Editing a minibinder against a small zinc finger protein

A phenylalanine, followed in its loop by another phenylalanine and a cysteine, marked the site on the target, the small CPxCG-related zinc finger protein from Acrocarpospora. All structures and binding outcomes here were computed, and none came from an assay.

Target sequence: MAYADWLAIYDRSYEDPPSTNIAECPDCGARELRLAFVQDTWNPERGVPRFWCGSCLTGIFFCGFTMPENATVVSAAEIPNFRIISPDD

Starting binder, 91 residues: SEAERRQRMSNVRAMLKSIAYMNPDIDKKAANSFADKFQDAVLNDTELVVSDKEIEAFKKMFPILKQSDELREMQFAATGKHRDQLLSLLN

Backbone model:
């Protein structure tokens, strides 16, 4: 259930980045959600998304996707460690 | 370091489970079990023992893995025997 809630908000954030600003963290309710991509070394149009709450440091970690237009691209070092919610949690 | 190694394996496990979740053709139970077994085998330096269903799930995940840094992350997490075993599963 928690993973599905996180993924649904991620999907909206991916399709409509401004919606991220008003979305509430599924775990703590804070409006502190972040979406950033670590660009793939081999396929520069792709990146590994990180989607987390800056307040409670919980989030989801994915495989690589084609990055959206205007994606926030960062290095992995710029992303804080957060507790990863898995699909089978 | 050992902490970095554990974090890398946690990331690989999460990546495999996300691929299975997002791809309805993949047997999620088998894929999740493969991800857990791969992490455990690498961290504990034990033999990776997987079922036919787990092998088939991995084969279905591989086309997604090979397109990106995810495969490289999995290979860096695995060394020696486990890396060779992963490659052999694809044949």
């Amino acid at each position: 259930m928690a993973y599905a809630d996180w993924l649904a908000i991620y999907d909206r954030s991916y399709e409509d980045p401004p919606s991220t600003n008003i979305a509430e963290c599924p775990d703590c309710g804070a409006r502190e959600l972040r979406l950033a991509f670590v660009q793939d070394t081999w396929n520069p149009e792709r990146g590994v998304p990180r989607f987390w709450c800056g307040s409670c440091l919980t989030g989801i970690f994915f495989c690589g996707f084609t990055m959206p237009e205007n994606a926030t691209v960062v290095s992995a070092a710029e992303i804080p460690n957060f507790r990863i919610i898995s699909p089978d949690d | 370091s050992e902490a970095e190694r554990r974090q890398r394996m946690s990331n690989v496990r999460a990546m495999l489970k996300s691929i299975a979740y997002m791809n309805p053709d993949i047997d999620k139970k088998a894929a999740n079990s493969f991800a857990d077994k791969f992490q455990d085998a690498v961290l504990n330096d034990t033999e990776l023992v997987v079922s036919d269903k787990e092998i088939e799930a991995f084969k279905k995940m591989f086309p997604i893995l090979k397109q990106s840094d995810e495969l490289r992350e999995m290979q860096f997490a695995a060394t020696g025997k486990h890396r060779d075993q992963l490659l052999s599963l694809l044949n």

The binder's first helix initially lay across target Phe61, Phe62 and Cys63 and reached the acidic tail at target Asp88. Each design was compared with the best so far, called the reference.

The first design carried p.Lys17Gln + p.Asp69Ile. Binder Lys17, in helix 1, had rested on target Pro87 and formed a salt bridge with Asp88, while binder Asp69, in helix 3, had hydrogen-bonded to target Asp40 and Thr41. The pair was predicted to be very harmful. No reliable complex emerged, perhaps because polar anchors on both helices were removed together.

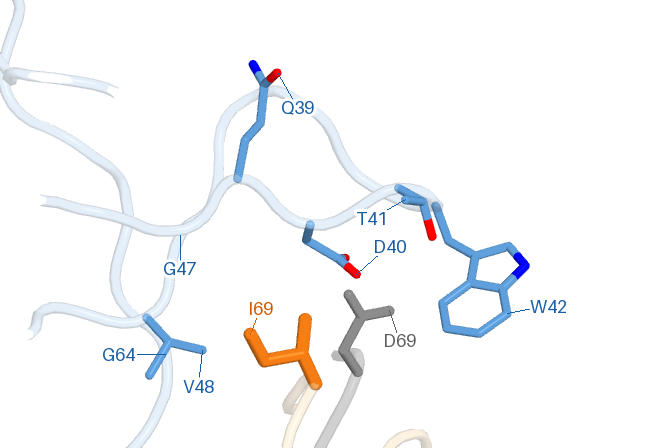
The p.Asp69Ile edit near target Asp40, Thr41 and Trp42, with the old side chain gray, the new one orange and target residues blue. Throughout, dashed lines are the polar contacts of just the one model drawn; some don't hold up in repeat predictions, and the text doesn't count them.

In p.Lys17Glu + p.Glu70Lys, two charges were reversed. Binder Lys17 had paired with the target's tail, and binder Glu70 had touched target Cys63 and the Gly64 backbone. The calculation strongly disfavored this design. Its placement was uncertain, so repulsion from target Asp88 remained only a possible cause.

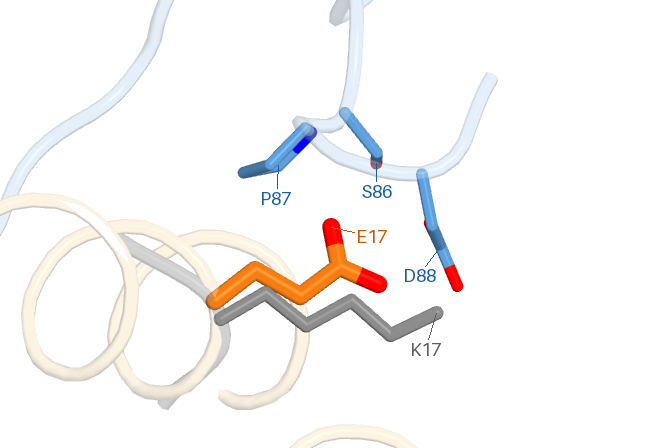
The p.Lys17Glu edit, laid onto the earlier pose, near target Pro87 and Asp88.

The single edit p.Glu70Tyr replaced the same helix 3 glutamate, which had also sat near the like-charged target Asp40. It was computed to be favorable and became the reference. The binder shifted, setting Tyr70 against target Phe61 and Ile84. Binder Gln7 and Asn11 gained hydrogen bonds to target Asn81, while binder Ser18 lost its bond to the target Cys63 backbone. An aromatic ring probably suited this hydrophobic surface better than a carboxylate.

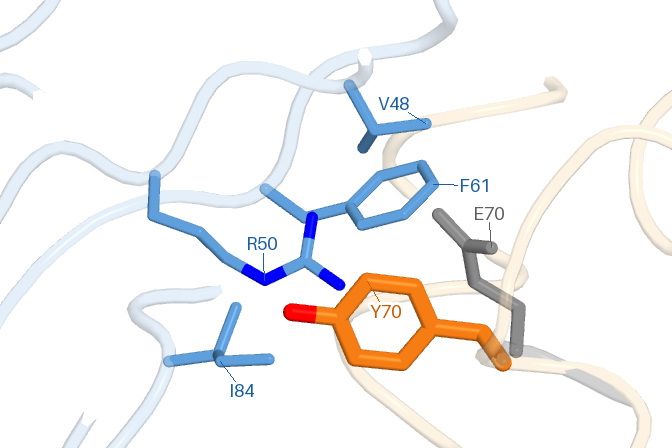
The p.Glu70Tyr edit near target Phe61 and Ile84, with the old binder laid onto the new pose.

Next, p.Lys66Ile + p.Ala77Ser changed residues in helices 3 and 4 that had no lasting target contact. The pair was predicted to be helpful and was carried forward. Neither new residue engaged the target, but binder Tyr21, Met22 and Ile64 gained contacts with target Leu7, Cys63 and Phe65, respectively. The benefit was presumably indirect and could not be assigned to either edit.

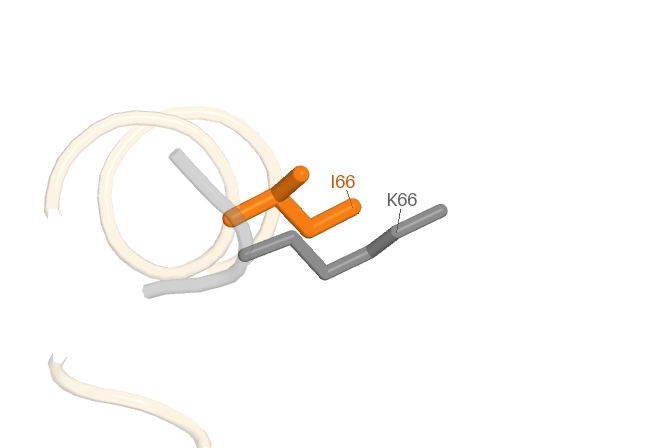
The p.Lys66Ile edit, with no target residue near enough to draw.

Before p.Gln7Leu + p.Ile64Met, binder Gln7 had touched target Arg83 and bonded to the Asn81 backbone, and binder Ile64 had met target Phe65. The edits were predicted to be harmless, leaving the reference unchanged. Leu7 kept the target Arg83 contact without the hydrogen bond, and Met64 moved to target Cys63. A restored bond from binder Asn11 to target Asn81 may have compensated.

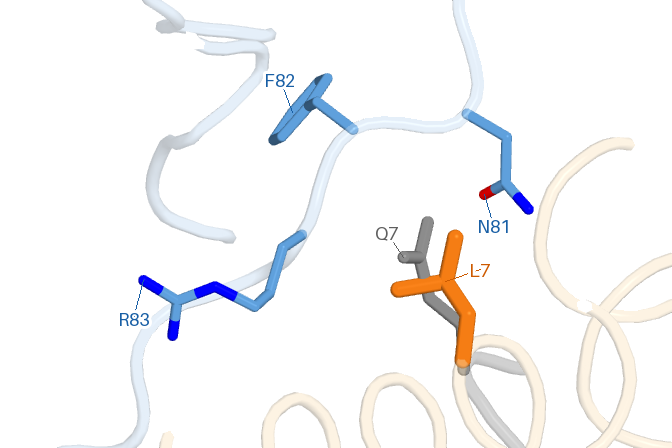
The p.Gln7Leu edit beside target Asn81, Phe82 and Arg83.

The design p.Lys17Gln + p.Gln67Met altered the lysine paired with target Asp88 and a glutamine bonded to target Arg46. It was computed to be neutral and was not kept. Gln17 hydrogen-bonded to target Ser86, and Met67 lay against target Arg46 and Phe65, plausibly offsetting the losses. This cast suspicion on p.Asp69Ile in the first design, although the pose had since changed.

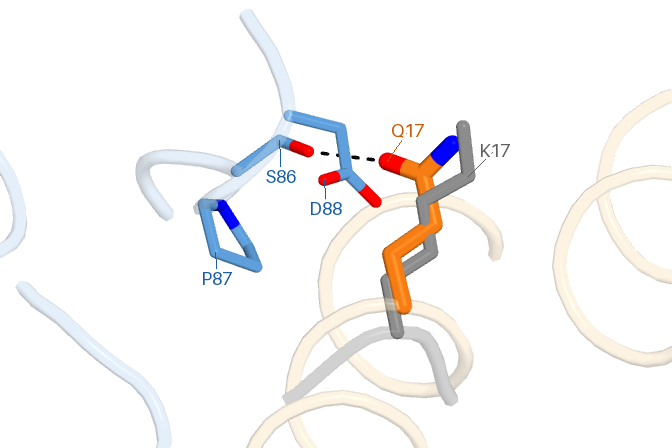
The p.Lys17Gln edit beside target Ser86, Pro87 and Asp88.

With p.Ser18Gln, a small helix 1 residue touching target Phe61 was lengthened. The change was strongly disfavored by the calculation. Gln18 bonded to target Tyr3 and the Phe61 backbone, but binder Tyr21 lost target Leu7, and binder Met22 lost target Phe62 and Cys63. New hydrogen bonds apparently could not repay the disturbed packing nearby.

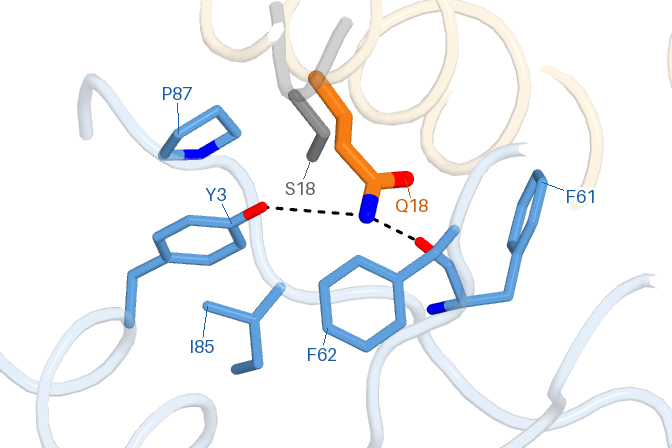
The p.Ser18Gln edit among target Tyr3, Phe61 and Phe62.

The edit p.Ser18Tyr put a ring in place of that serine beside target Phe61. It was computed to be highly unfavorable. Tyr18 reached target Phe62 and Cys63, while binder Arg13, Lys17 and Ile19 lost contacts with target Asp88, Pro87 and Phe61, respectively. Similar outcomes from such different chemistries suggested that size was the problem.

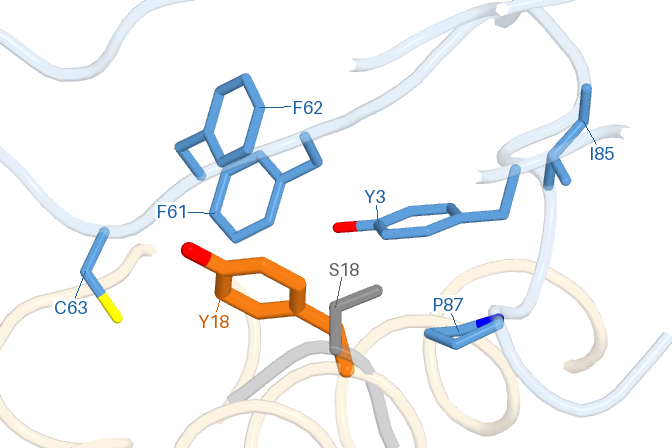
The p.Ser18Tyr edit among target Phe61, Phe62 and Cys63.

In p.Arg13Gln + p.Gln67Met, the original arginine had formed salt bridges with target Asp88 and Asp89, and the glutamine had contacted target Arg46 and Phe65. The pair was predicted to be harmless, and the reference stood. Gln13 made no stable contact, while Met67 retained both neighbors. Those salt bridges seemed dispensable, as charge pairs exposed to water often are.

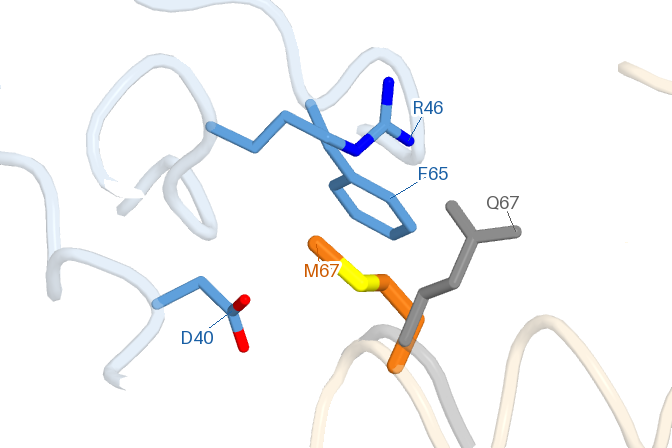
The p.Gln67Met edit near target Asp40, Arg46 and Phe65.

Both helix 1 residues changed by p.Met15Lys + p.Ile19Val had leaned on target Phe61. The calculation disfavored the combination. Lys15 touched target Phe61 and Ile84 but brought its positive charge near target Arg50, and the shorter Val19 only grazed target Cys63. Repulsion, reduced packing or both could have been responsible.

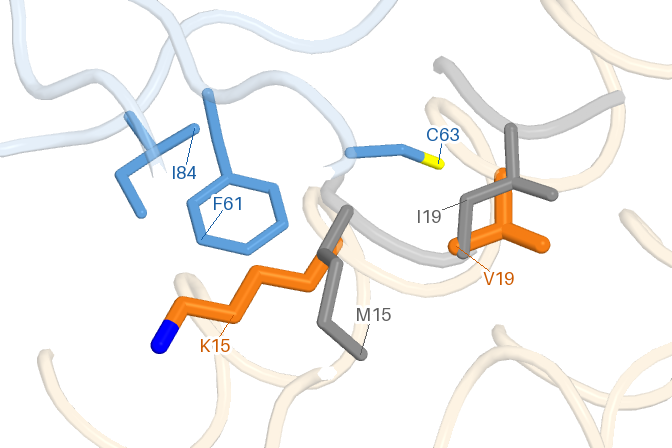
The p.Met15Lys + p.Ile19Val edits near target Phe61, Cys63 and Ile84.

The design p.Glu4Lys + p.Lys17Glu reversed one charge lacking a regular target partner and another paired with target Asp88. It was predicted to be harmful. Lys4 stayed unengaged, Glu17 bonded to target Ser86, and binder Arg13 lost its salt bridges. Since glutamine had made the same bond in a neutral design, negative charge near the acidic tail was a likely cause.

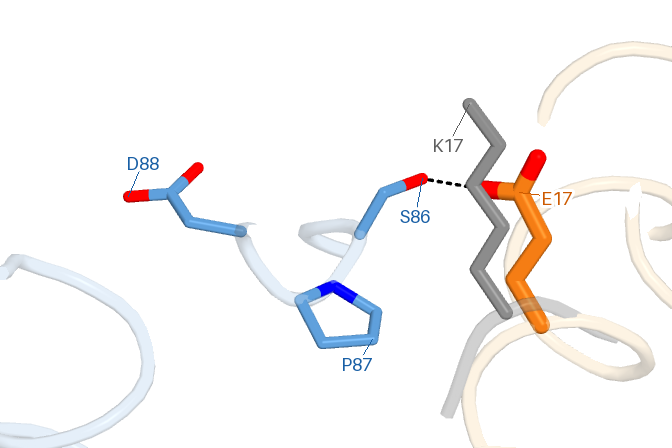
The p.Lys17Glu edit beside target Ser86, Pro87 and Asp88.

Then p.Ser18Gln + p.Ile66Lys replaced the serine against target Phe61 and reverted an isoleucine with no persistent target contact. This was computed to be very unfavorable. Gln18 met target Phe62, while binder Ile19, Met22 and Ile64 lost hydrophobic contacts. Crowding at position 18 could have sufficed, leaving the reversion's effect unknown.

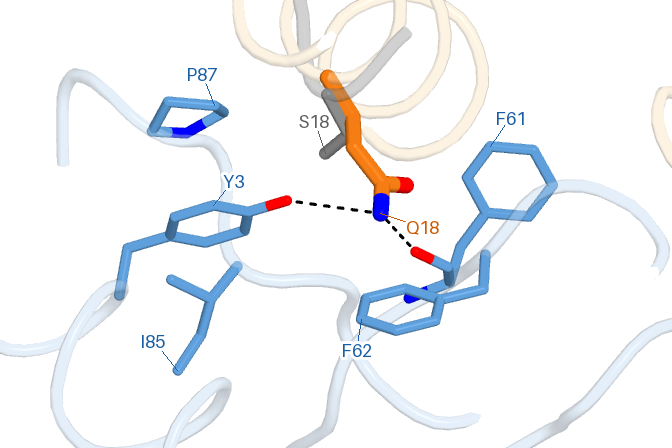
The p.Ser18Gln edit near target Tyr3, Phe61 and Phe62.

Before p.Arg13Ile + p.Ala14Asn, binder Arg13 had paired with the target's tail, and binder Ala14 had nestled against target Ile84 and Ser86. The calculation heavily disfavored the design and gave no dependable pose. Asparagine may have been too large for the alanine's place, though a cost from Ile13 could not be excluded.

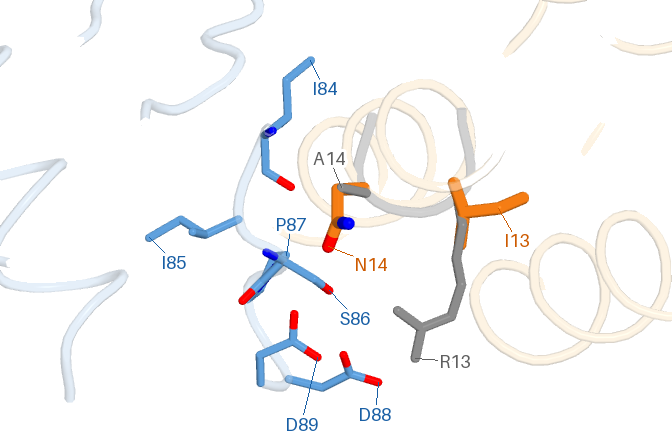
The p.Arg13Ile + p.Ala14Asn edits, laid onto the earlier pose, near target Ile84, Ser86 and Asp88.

The pair p.Arg13Ile + p.Ser18Trp changed the same salt-bridging arginine and the serine on target Phe61. It was predicted to be very harmful. No trustworthy contacts could be read, but tryptophan's bulk fitted the earlier pattern at position 18.

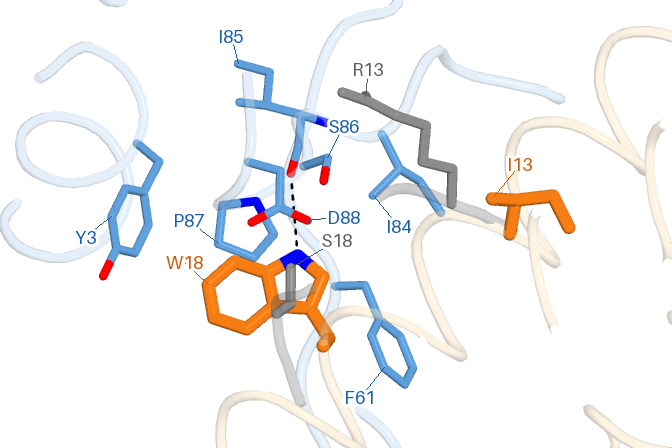
The p.Arg13Ile + p.Ser18Trp edits near target Tyr3, Phe61 and Asp88.

In p.Lys17Ile + p.Tyr70Trp, the lysine had contacted target Pro87 and Asp88, and the tyrosine target Arg50, Phe61 and Ile84. The result was computed to be highly unfavorable. The binder could not be placed with confidence. The larger ring may not have fitted, or branched isoleucine may have strained helix 1.

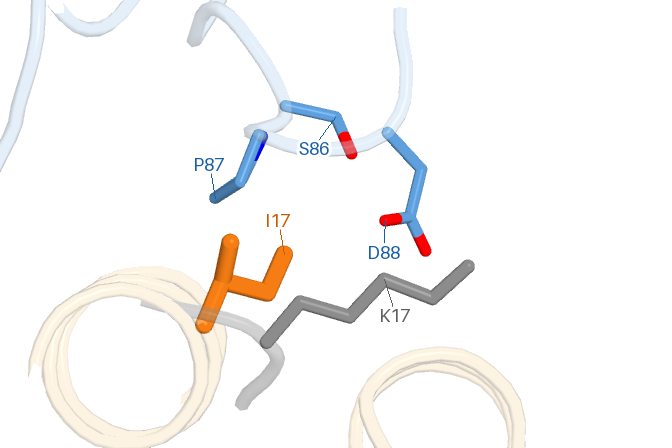
The p.Lys17Ile edit beside target Ser86, Pro87 and Asp88.

The design p.Lys17Phe + p.Ser68Gln replaced that tail-facing lysine and a helix 3 serine touching target Val48, Phe61 and Phe65. It was predicted to be harmless and was not adopted. Phe17 kept the target Pro87 contact without a salt bridge, and Gln68 kept the serine's partners. Position 68 apparently had room for a longer side chain.

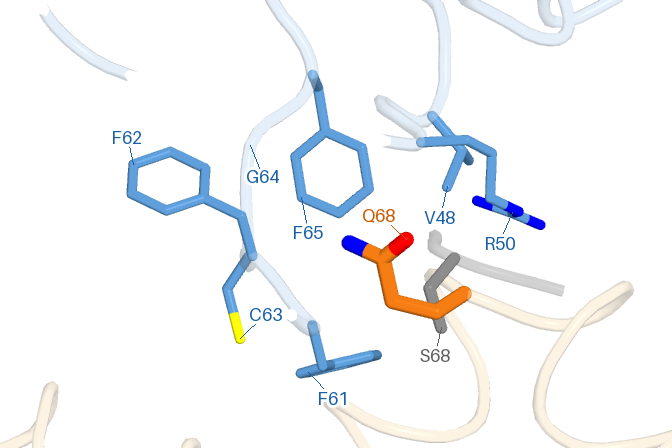
The p.Ser68Gln edit among target Val48, Phe61 and Phe65.

With p.Phe38Leu + p.Ser68Met, that serine by target Phe61 changed alongside a helix 2 residue lacking sustained target contact. The calculation favored the pair, which became the reference. Met68 lay against target Phe61, Cys63 and Phe65, while binder Met15 and Ile19 gained target Ile84 and Cys63, respectively. Flexible, nonpolar methionine plausibly filled this patch better, although Leu38, still off the interface, may have contributed indirectly.

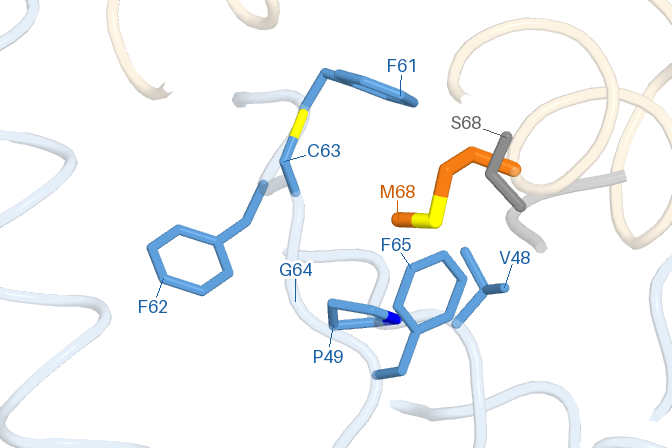
The p.Ser68Met edit among target Phe61, Cys63 and Phe65.

The design p.Ser18Gln + p.Met68Ser altered two neighbors of target Phe61, the methionine having also covered target Cys63 and Phe65. It was predicted to be very harmful. Gln18 again bonded to target Tyr3, and Ser68 scarcely reached target Val48. Crowding at one position probably combined with lost packing at the other.

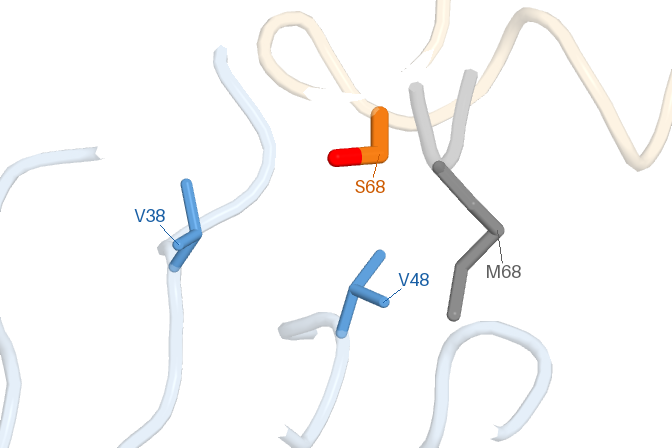
The p.Met68Ser edit near target Val38 and Val48, with the old binder laid onto the new pose.

The best design overall carried p.Phe38Leu + p.Lys66Ile + p.Ser68Met + p.Glu70Tyr + p.Ala77Ser. It was computed to be far more favorable than the start, with a confidently modelled interface.

Final sequence: SEAERRQRMSNVRAMLKSIAYMNPDIDKKAANSFADKLQDAVLNDTELVVSDKEIEAFKKMFPILIQMDYLREMQFSATGKHRDQLLSLLN

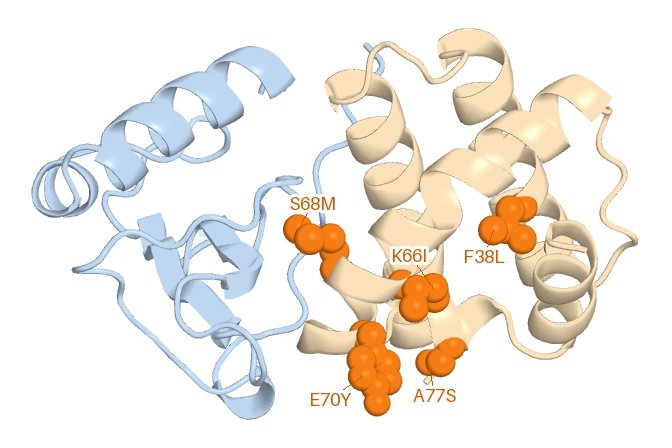
The final complex, with the target pale blue, the binder pale orange and side chains differing from the start as orange spheres.

The predictions favored nonpolar coverage of target Phe61, Phe62, Cys63, Phe65 and Ile84, supplied by binder Met15, Ile19, Met22 and Met68. They preferred tyrosine to glutamate at binder position 70, although it kept no steady contact in the final model. Binder Gln7, Asn11 and Gln75 added hydrogen bonds around target Asn81. Near the target's acidic tail, binder positions 13 and 17 tolerated some uncharged replacements. The calculation favored keeping binder position 18 small, since every larger residue tried there accompanied a large predicted loss. More tentatively, because the edits came in pairs, it favored keeping Ala14 and Ile19 and avoiding positive charge at 15, negative charge at 17, isoleucine at 13 or 17, and tryptophan at 70.